Recognition of a DUF192 domain by a minibinder

A tryptophan on a β-strand is the most distinctive residue of this site on a DUF192 domain-containing protein from Stenotrophomonas. Small residues and arginines lie nearby, and the binder is a 70-residue miniprotein.

Target: MQRLALYRQGHCLLADVGHARRWHQRARGLLLRAPLQPGQGLLIEPCASVHTCFMGYALDLVFLDRAQRVLGWRENLPPWRAAGLRGAHATLELPAGSLIGLGLQIGQALHWQPSPPAPSTDATDMETP

Starting binder: QFDRAAFRRVLEYPGRDGRLSRAGIERILDIIERAFERGVFEVEYSEEGLRVIDPRSGRSTFYPFENFAQ

Predicted complex (target, then binder):
């Protein structure tokens, strides 16, 4: 699974967001995974709705269009719920409480980059042709 | 692009007390899918039933599972 980071004005707001694009990644979502930690998330694409059934913790959600613009959000969706927005192309799942610090606005485009802390093998990954 | 199979798995969850028939599950899935097709929606699952919520108005409808046993 590719890892993404969210930036705004040169500041990293989320360092470690999984990008679930394959059908089995999207179907699983966060099930059978450790709970998200601050700065982590899961971007599910394509995805217009999610549920929190079988989960023991709440989530913050962001619904995005194809251009990664914010269409809406849901703060603190508790377990045993579902939420969705028709027309969304992607859904970003975050730890509950994450949206307070992000200051999102409707129509705001999110800017993703590959996550910079990707593991590397220092000795073997130094390719000098 | 409503993921009907994901919601079916929730309703078929082992440990439910058998209040839902197979046909009842499909009727509930139709209700959820129609709510999604209206735009923004939210659903609350309880042991007693399903509550479909319109987040814009706060209005909701409760569907007791016992009404879907047949």
């Amino acid at each position: 699974m590719q890892r993404l980071a969210l930036y705004r004005q040169g500041h990293c707001l989320l360092a470690d967001v999984g990008h679930a694009r394959r059908w089995h990644q999207r179907a699983r979502g966060l099930l059978l995974r450790a709970p998200l930690q601050p700065g982590q998330g899961l971007l599910i694409e394509p995805c217009a709705s999610v549920h929190t059934c079988f989960m023991g913790y709440a989530l913050d959600l962001v619904f995005l269009d194809r251009a990664q613009r914010v269409l809406g959000w849901r703060e603190n969706l508790p377990p045993w719920r579902a939420a969705g927005l028709r027309g969304a192309h992607a859904t970003l799942e975050l730890p509950a409480g994450s949206l307070i610090g992000l200051g999102l606005q409707i129509g705001q485009a999110l800017h993703w980059q590959p996550s910079p802390p990707a593991p590397s093998t220092d000795a073997t990954d130094m390719e000098t042709p | 692009q409503f993921d009907r199979a994901a919601f079916r798995r929730v309703l078929e969850y082992p440990g439910r007390d058998g209040r839902l028939s197979r046909a009842g599950i499909e009727r509930i899935l139709d209700i959820i899918e129609r709510a999604f097709e209206r735009g923004v929606f939210e659903v609350e699952y309880s042991e007693e039933g399903l509550r479909v919520i319109d987040p814009r108005s706060g209005r909701s409808t409760f569907y007791p599972f016992e009404n879907f046993a047949q």

Nothing here was measured, and every structure and effect on binding comes from a computer prediction.

The binder's first strand, including F41, V43 and Y45, pairs through its backbone with the target strand that carries W80, A82 and G84. The binder's first helix lies against target H51, C53, F54 and W80, while its second reaches target A48, S49 and R86. Each step makes a swap in the binder and is compared with the incumbent, the best design so far.

Y45→V, on the first strand, leaves predicted affinity about the same. The tyrosine lies against target C53, W80 and R81, whereas the shorter valine keeps only W80, including the backbone hydrogen bond. New contacts from binder F7, F36 and F41 may compensate. The starting design remains the incumbent.

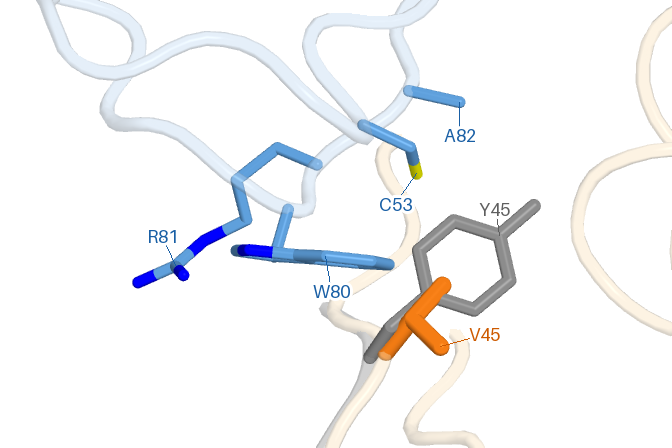
Y45→V beside target C53, W80, R81 and A82, with the old side chain gray, the new one orange and target residues blue. In every panel, a dashed line is a polar contact in that particular model; the discussion ignores those that don't recur across predictions.

Q1→E, at the binder's N-terminus, is computed to be neutral and is not kept. Glutamine makes no lasting contact and glutamate only grazes target A48, so the new charge has no evident partner.

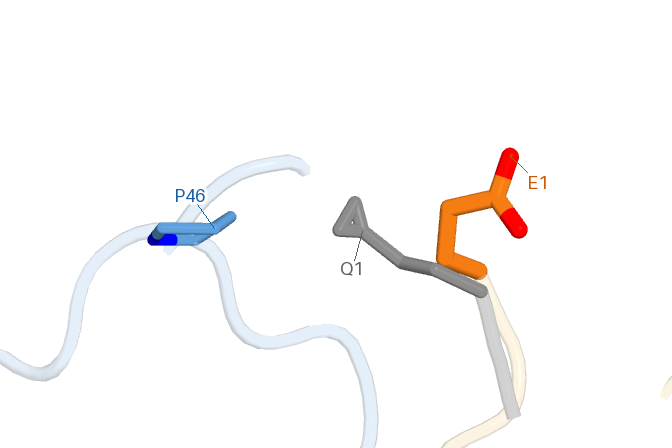
Q1→E, shown with target P46.

With Y45→F, predicted affinity increases. Removing the hydroxyl preserves the ring's contacts with target C53 and W80 and the backbone bond, though R81 slips away. Binder F36 gains target L85 and binder V43 settles against target A82, while binder Y13 leaves W80. The benefit may come from these adjustments more than from the ring itself. This design becomes the incumbent.

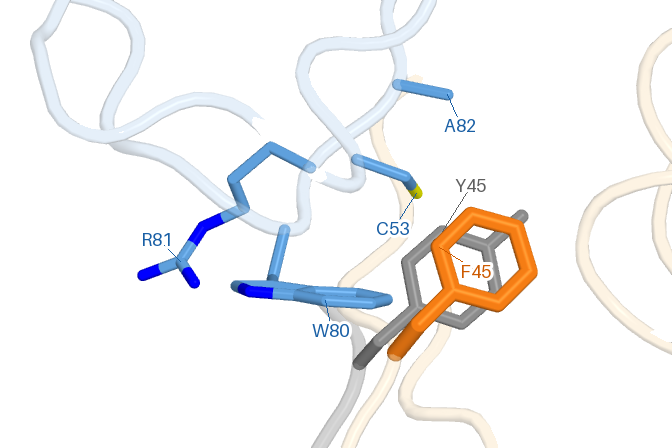
Y45→F among target C53, W80, R81 and A82.

V40→E, on the first strand, has no clear effect on predicted affinity. Valine merely brushes target G84 and L85; glutamate rests against L85 and forms a salt bridge with target R74. Binder F36 loses L85, however, and an ion pair may repay little more than the cost of shedding water. Valine stays.

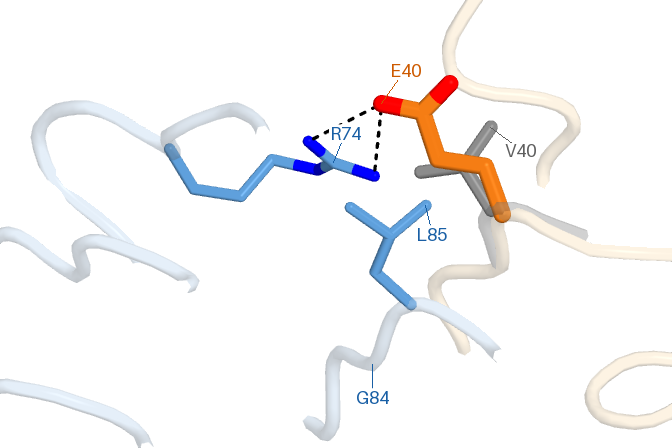
V40→E near target R74, G84 and L85.

F41→Y is predicted to destabilize the complex greatly. Either ring sits in the first strand against target S49, A83 and G84, and tyrosine even adds a hydrogen bond to S49. Yet binder F36 loses target A48, L85 and R86. Accommodating the hydroxyl seems to dislodge this neighbor, costing more than the new bond supplies, and the swap is dropped.

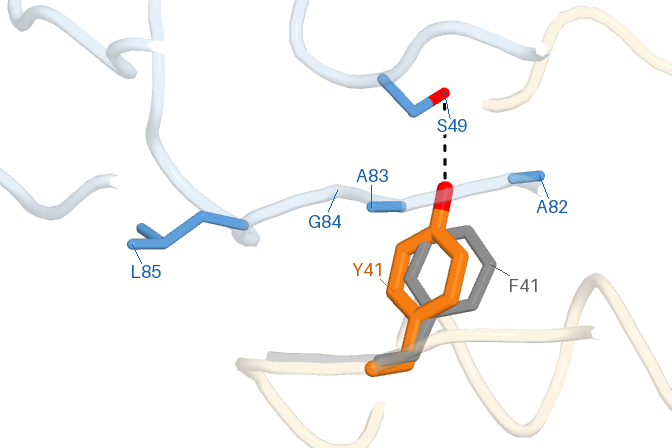
F41→Y against target S49 and A82 through L85.

After I53→Q, on the binder's second strand, predicted affinity is much lower. Isoleucine scarcely reaches target R81, and glutamine has no persistent contact. The larger changes are indirect: binder E42 loses a salt bridge to R81, and binder V43 its packing against target A82. The branched, nonpolar side chain probably supports the binding strand from within the fold, and it is retained.

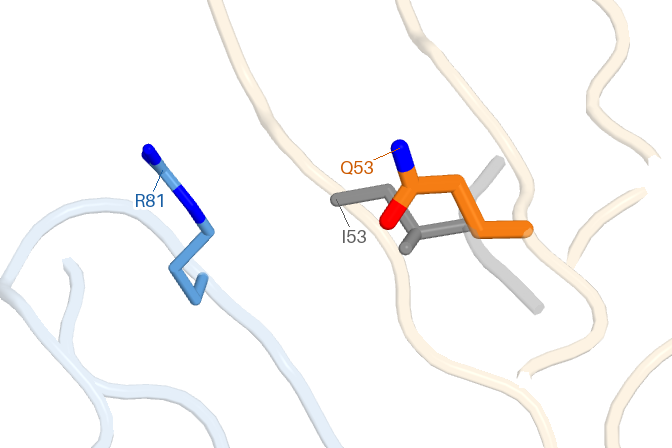
Binder I53→Q, shown with target R81.

F36→L, in the second helix, is expected to give a far weaker binder. Phenylalanine spans target A48, L85 and R86, but leucine meets only G84. Hydrophobicity alone appears insufficient where a broad ring can cover a backbone and the flank of an arginine. The incumbent stands.

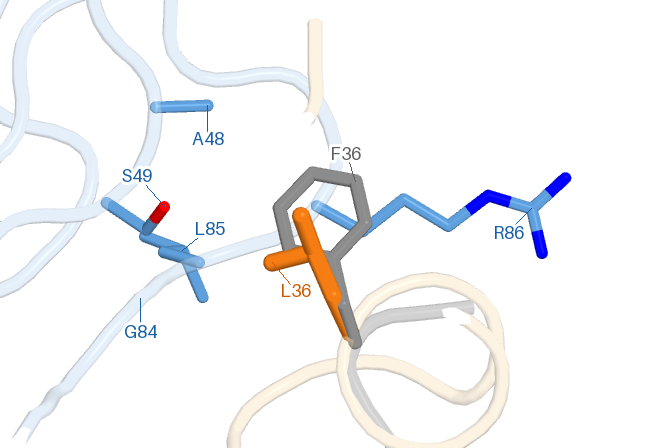
F36→L beside target A48, S49, G84, L85 and R86.

P14→L, in the first helix, is computed to be favorable. Proline has no stable contact, whereas leucine reaches target W80. Binder Y13 regains that tryptophan, and binder V40 meets target L85. Covering more of the indole with nonpolar surface is a plausible cause, and removing a proline may also steady the helix. L14 joins F45 in the new incumbent.

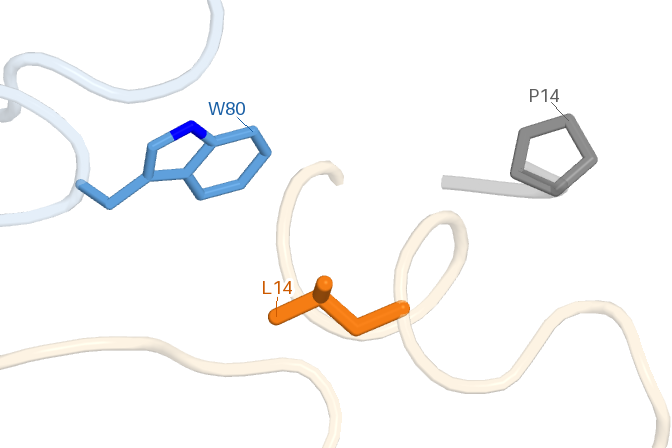
P14→L at target W80, with the old binder superimposed on the new pose.

With F36→D, predicted affinity decreases. Aspartate gives up the ring's contacts with target A48 and L85 and only skims R86, forming no salt bridge despite the opposite charge. Binder E37 also loses its backbone hydrogen bond to R86. The side chain is probably too short and polar for this patch, and it is discarded.

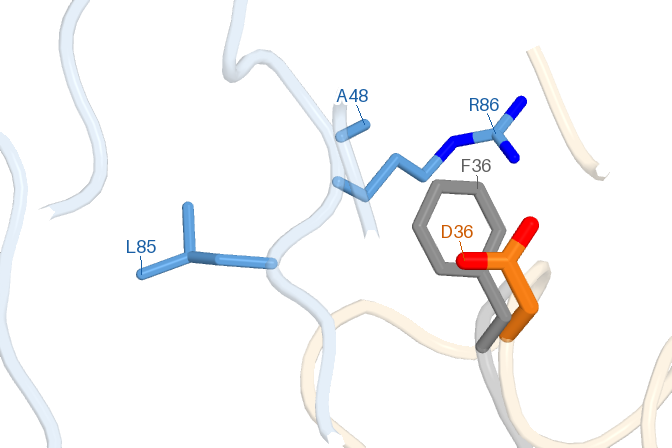
F36→D near target A48, L85 and R86.

F45→Y, restoring the original residue, leaves predicted affinity essentially unchanged. In this background both rings contact target C53, W80 and R81, although with tyrosine binder V40 and V43 lose some packing. The earlier advantage of phenylalanine thus appears to depend on context. F45 stays.

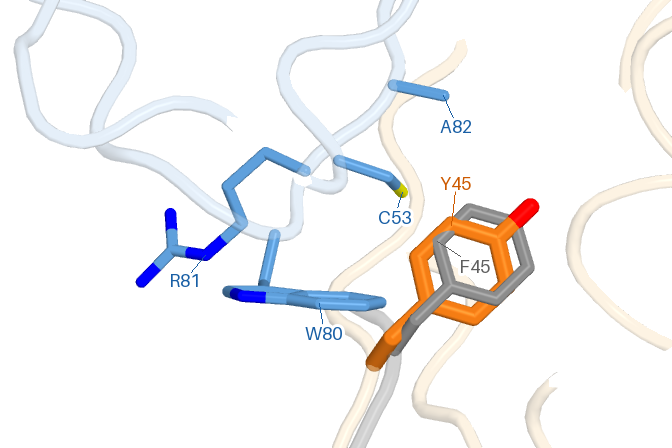
F45→Y among target C53, W80, R81 and A82.

E44→F, on the first strand, is computed to be unfavorable. Both side chains lie along target R81, but only glutamate forms a salt bridge, and with phenylalanine binder V43 also loses its packing against target A82. Charge pairing seems to matter more here than added bulk, so E44 is kept.

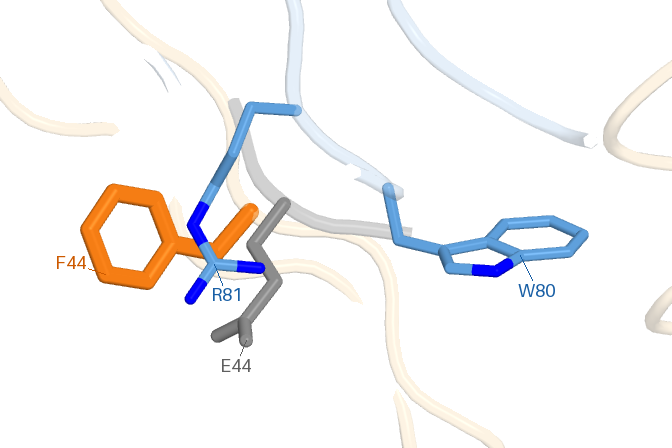
E44→F beside target W80 and R81.

E37→A, in the second helix, makes little difference to predicted affinity. The hydrogen bond to target R86 uses the binder's backbone and survives with alanine, suggesting that the carboxylate contributes little. The incumbent is unchanged.

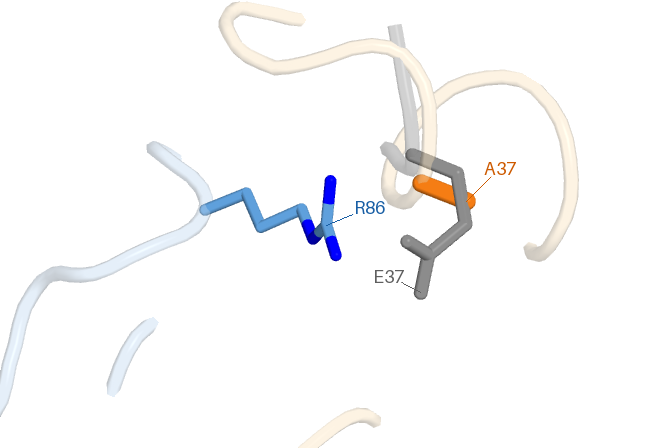
E37→A next to target R86.

For E37→W, predicted affinity is also about level. Tryptophan keeps the backbone bond and leans on target R86, while binder F45 loses target R81. The position appears tolerant of both size and charge, and glutamate remains.

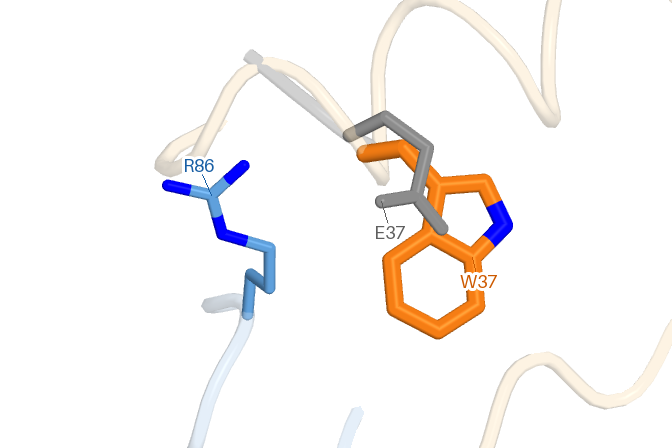
E37→W next to target R86.

L14→A is predicted to destabilize the complex. Alanine falls short of target W80, and binder G39 loses its backbone bond to target R86. Since alanine suits a helix well, leucine's advantage probably comes from reaching the tryptophan, beyond simply replacing proline. L14 is retained.

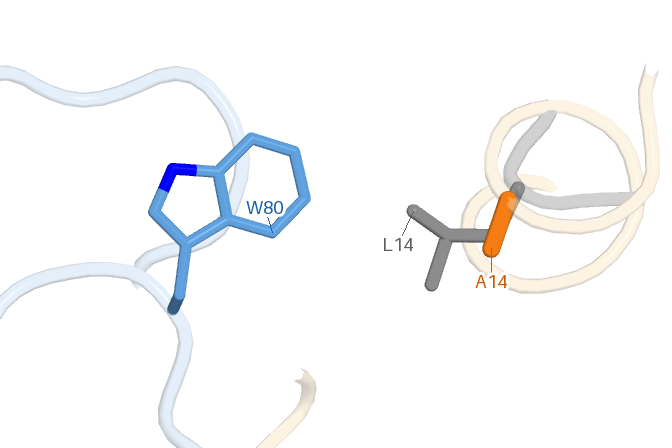
L14→A facing target W80.

With V10→F, in the first helix, predicted affinity decreases sharply. Valine fits against target H51 and C53; phenylalanine leaves H51 and extends to target F54 and W80. Binder Y13 and L14 both lose W80, as though the larger ring crowds them out. The swap is set aside.

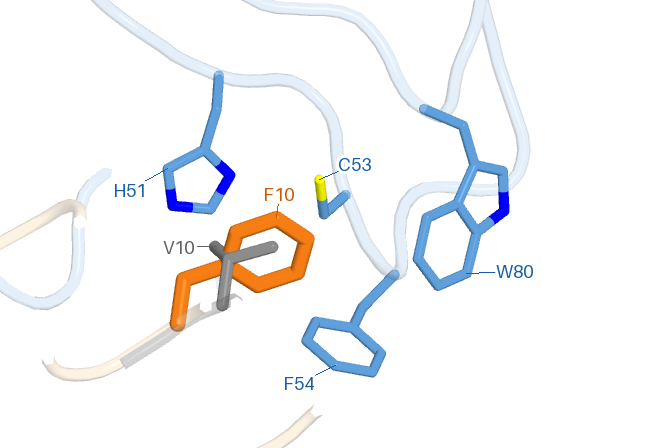
V10→F among target H51, C53, F54 and W80.

V43→I, on the first strand, is computed to be neither favorable nor unfavorable. Isoleucine preserves the backbone bond to target A82 but not valine's packing against it. Both β-branched residues suit a strand, which may be the main requirement. V43 stays.

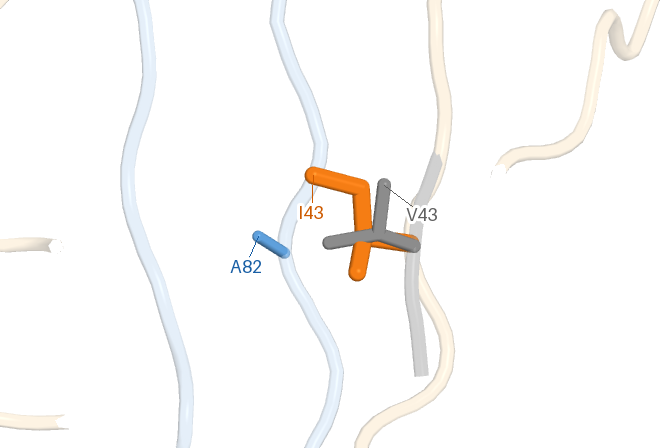
V43→I beside target A82.

F36→W is expected to bind about as well as the incumbent and does not replace it. Tryptophan holds target R86 but gives up A48 and L85, and binder V10 and F45 each lose some contact. The contacts alone do not explain this tolerance, though set against leucine and aspartate it suggests that an aromatic face on R86 is what counts.

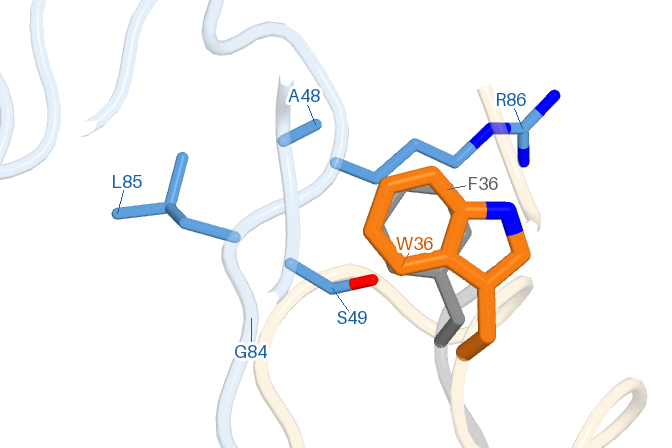
F36→W beside target A48, S49, G84, L85 and R86.

The best design overall carries P14→L/Y45→F. It is expected to be a much stronger binder than the starting design, and its interface is modelled with confidence.

Final binder: QFDRAAFRRVLEYLGRDGRLSRAGIERILDIIERAFERGVFEVEFSEEGLRVIDPRSGRSTFYPFENFAQ

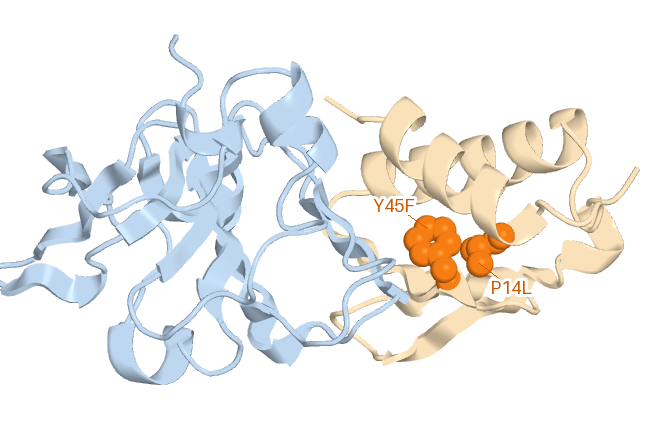
The final complex, with the target pale blue, the binder pale orange and the changed side chains, L14 and F45, as orange spheres.

For this target, the predictions favor a binder strand that pairs through positions 41, 43 and 45 with target G84, A82 and W80. Along it they favor phenylalanine at 41, a β-branched residue at 43 and an acid at 44 facing target R81, with nonpolar support from binder I53. Position 45 is more forgiving, with phenylalanine preferred in only one background. On the helices, the favored set is a compact valine at 10, a leucine at 14 that joins binder Y13 on target W80, and an aromatic ring at 36 against target R86. Binder positions 1, 37 and 40 are indifferent to the swaps tried.

The predictions disfavor a hydroxyl on the ring at 41, a bulky ring at 10, a polar residue at 53, loss of the acid at 44, and a side chain at 14 too short to reach the tryptophan. Leucine and aspartate are poor substitutes for the ring at 36. A new hydrogen bond or salt bridge brings no predicted gain here when neighboring packing is lost in exchange.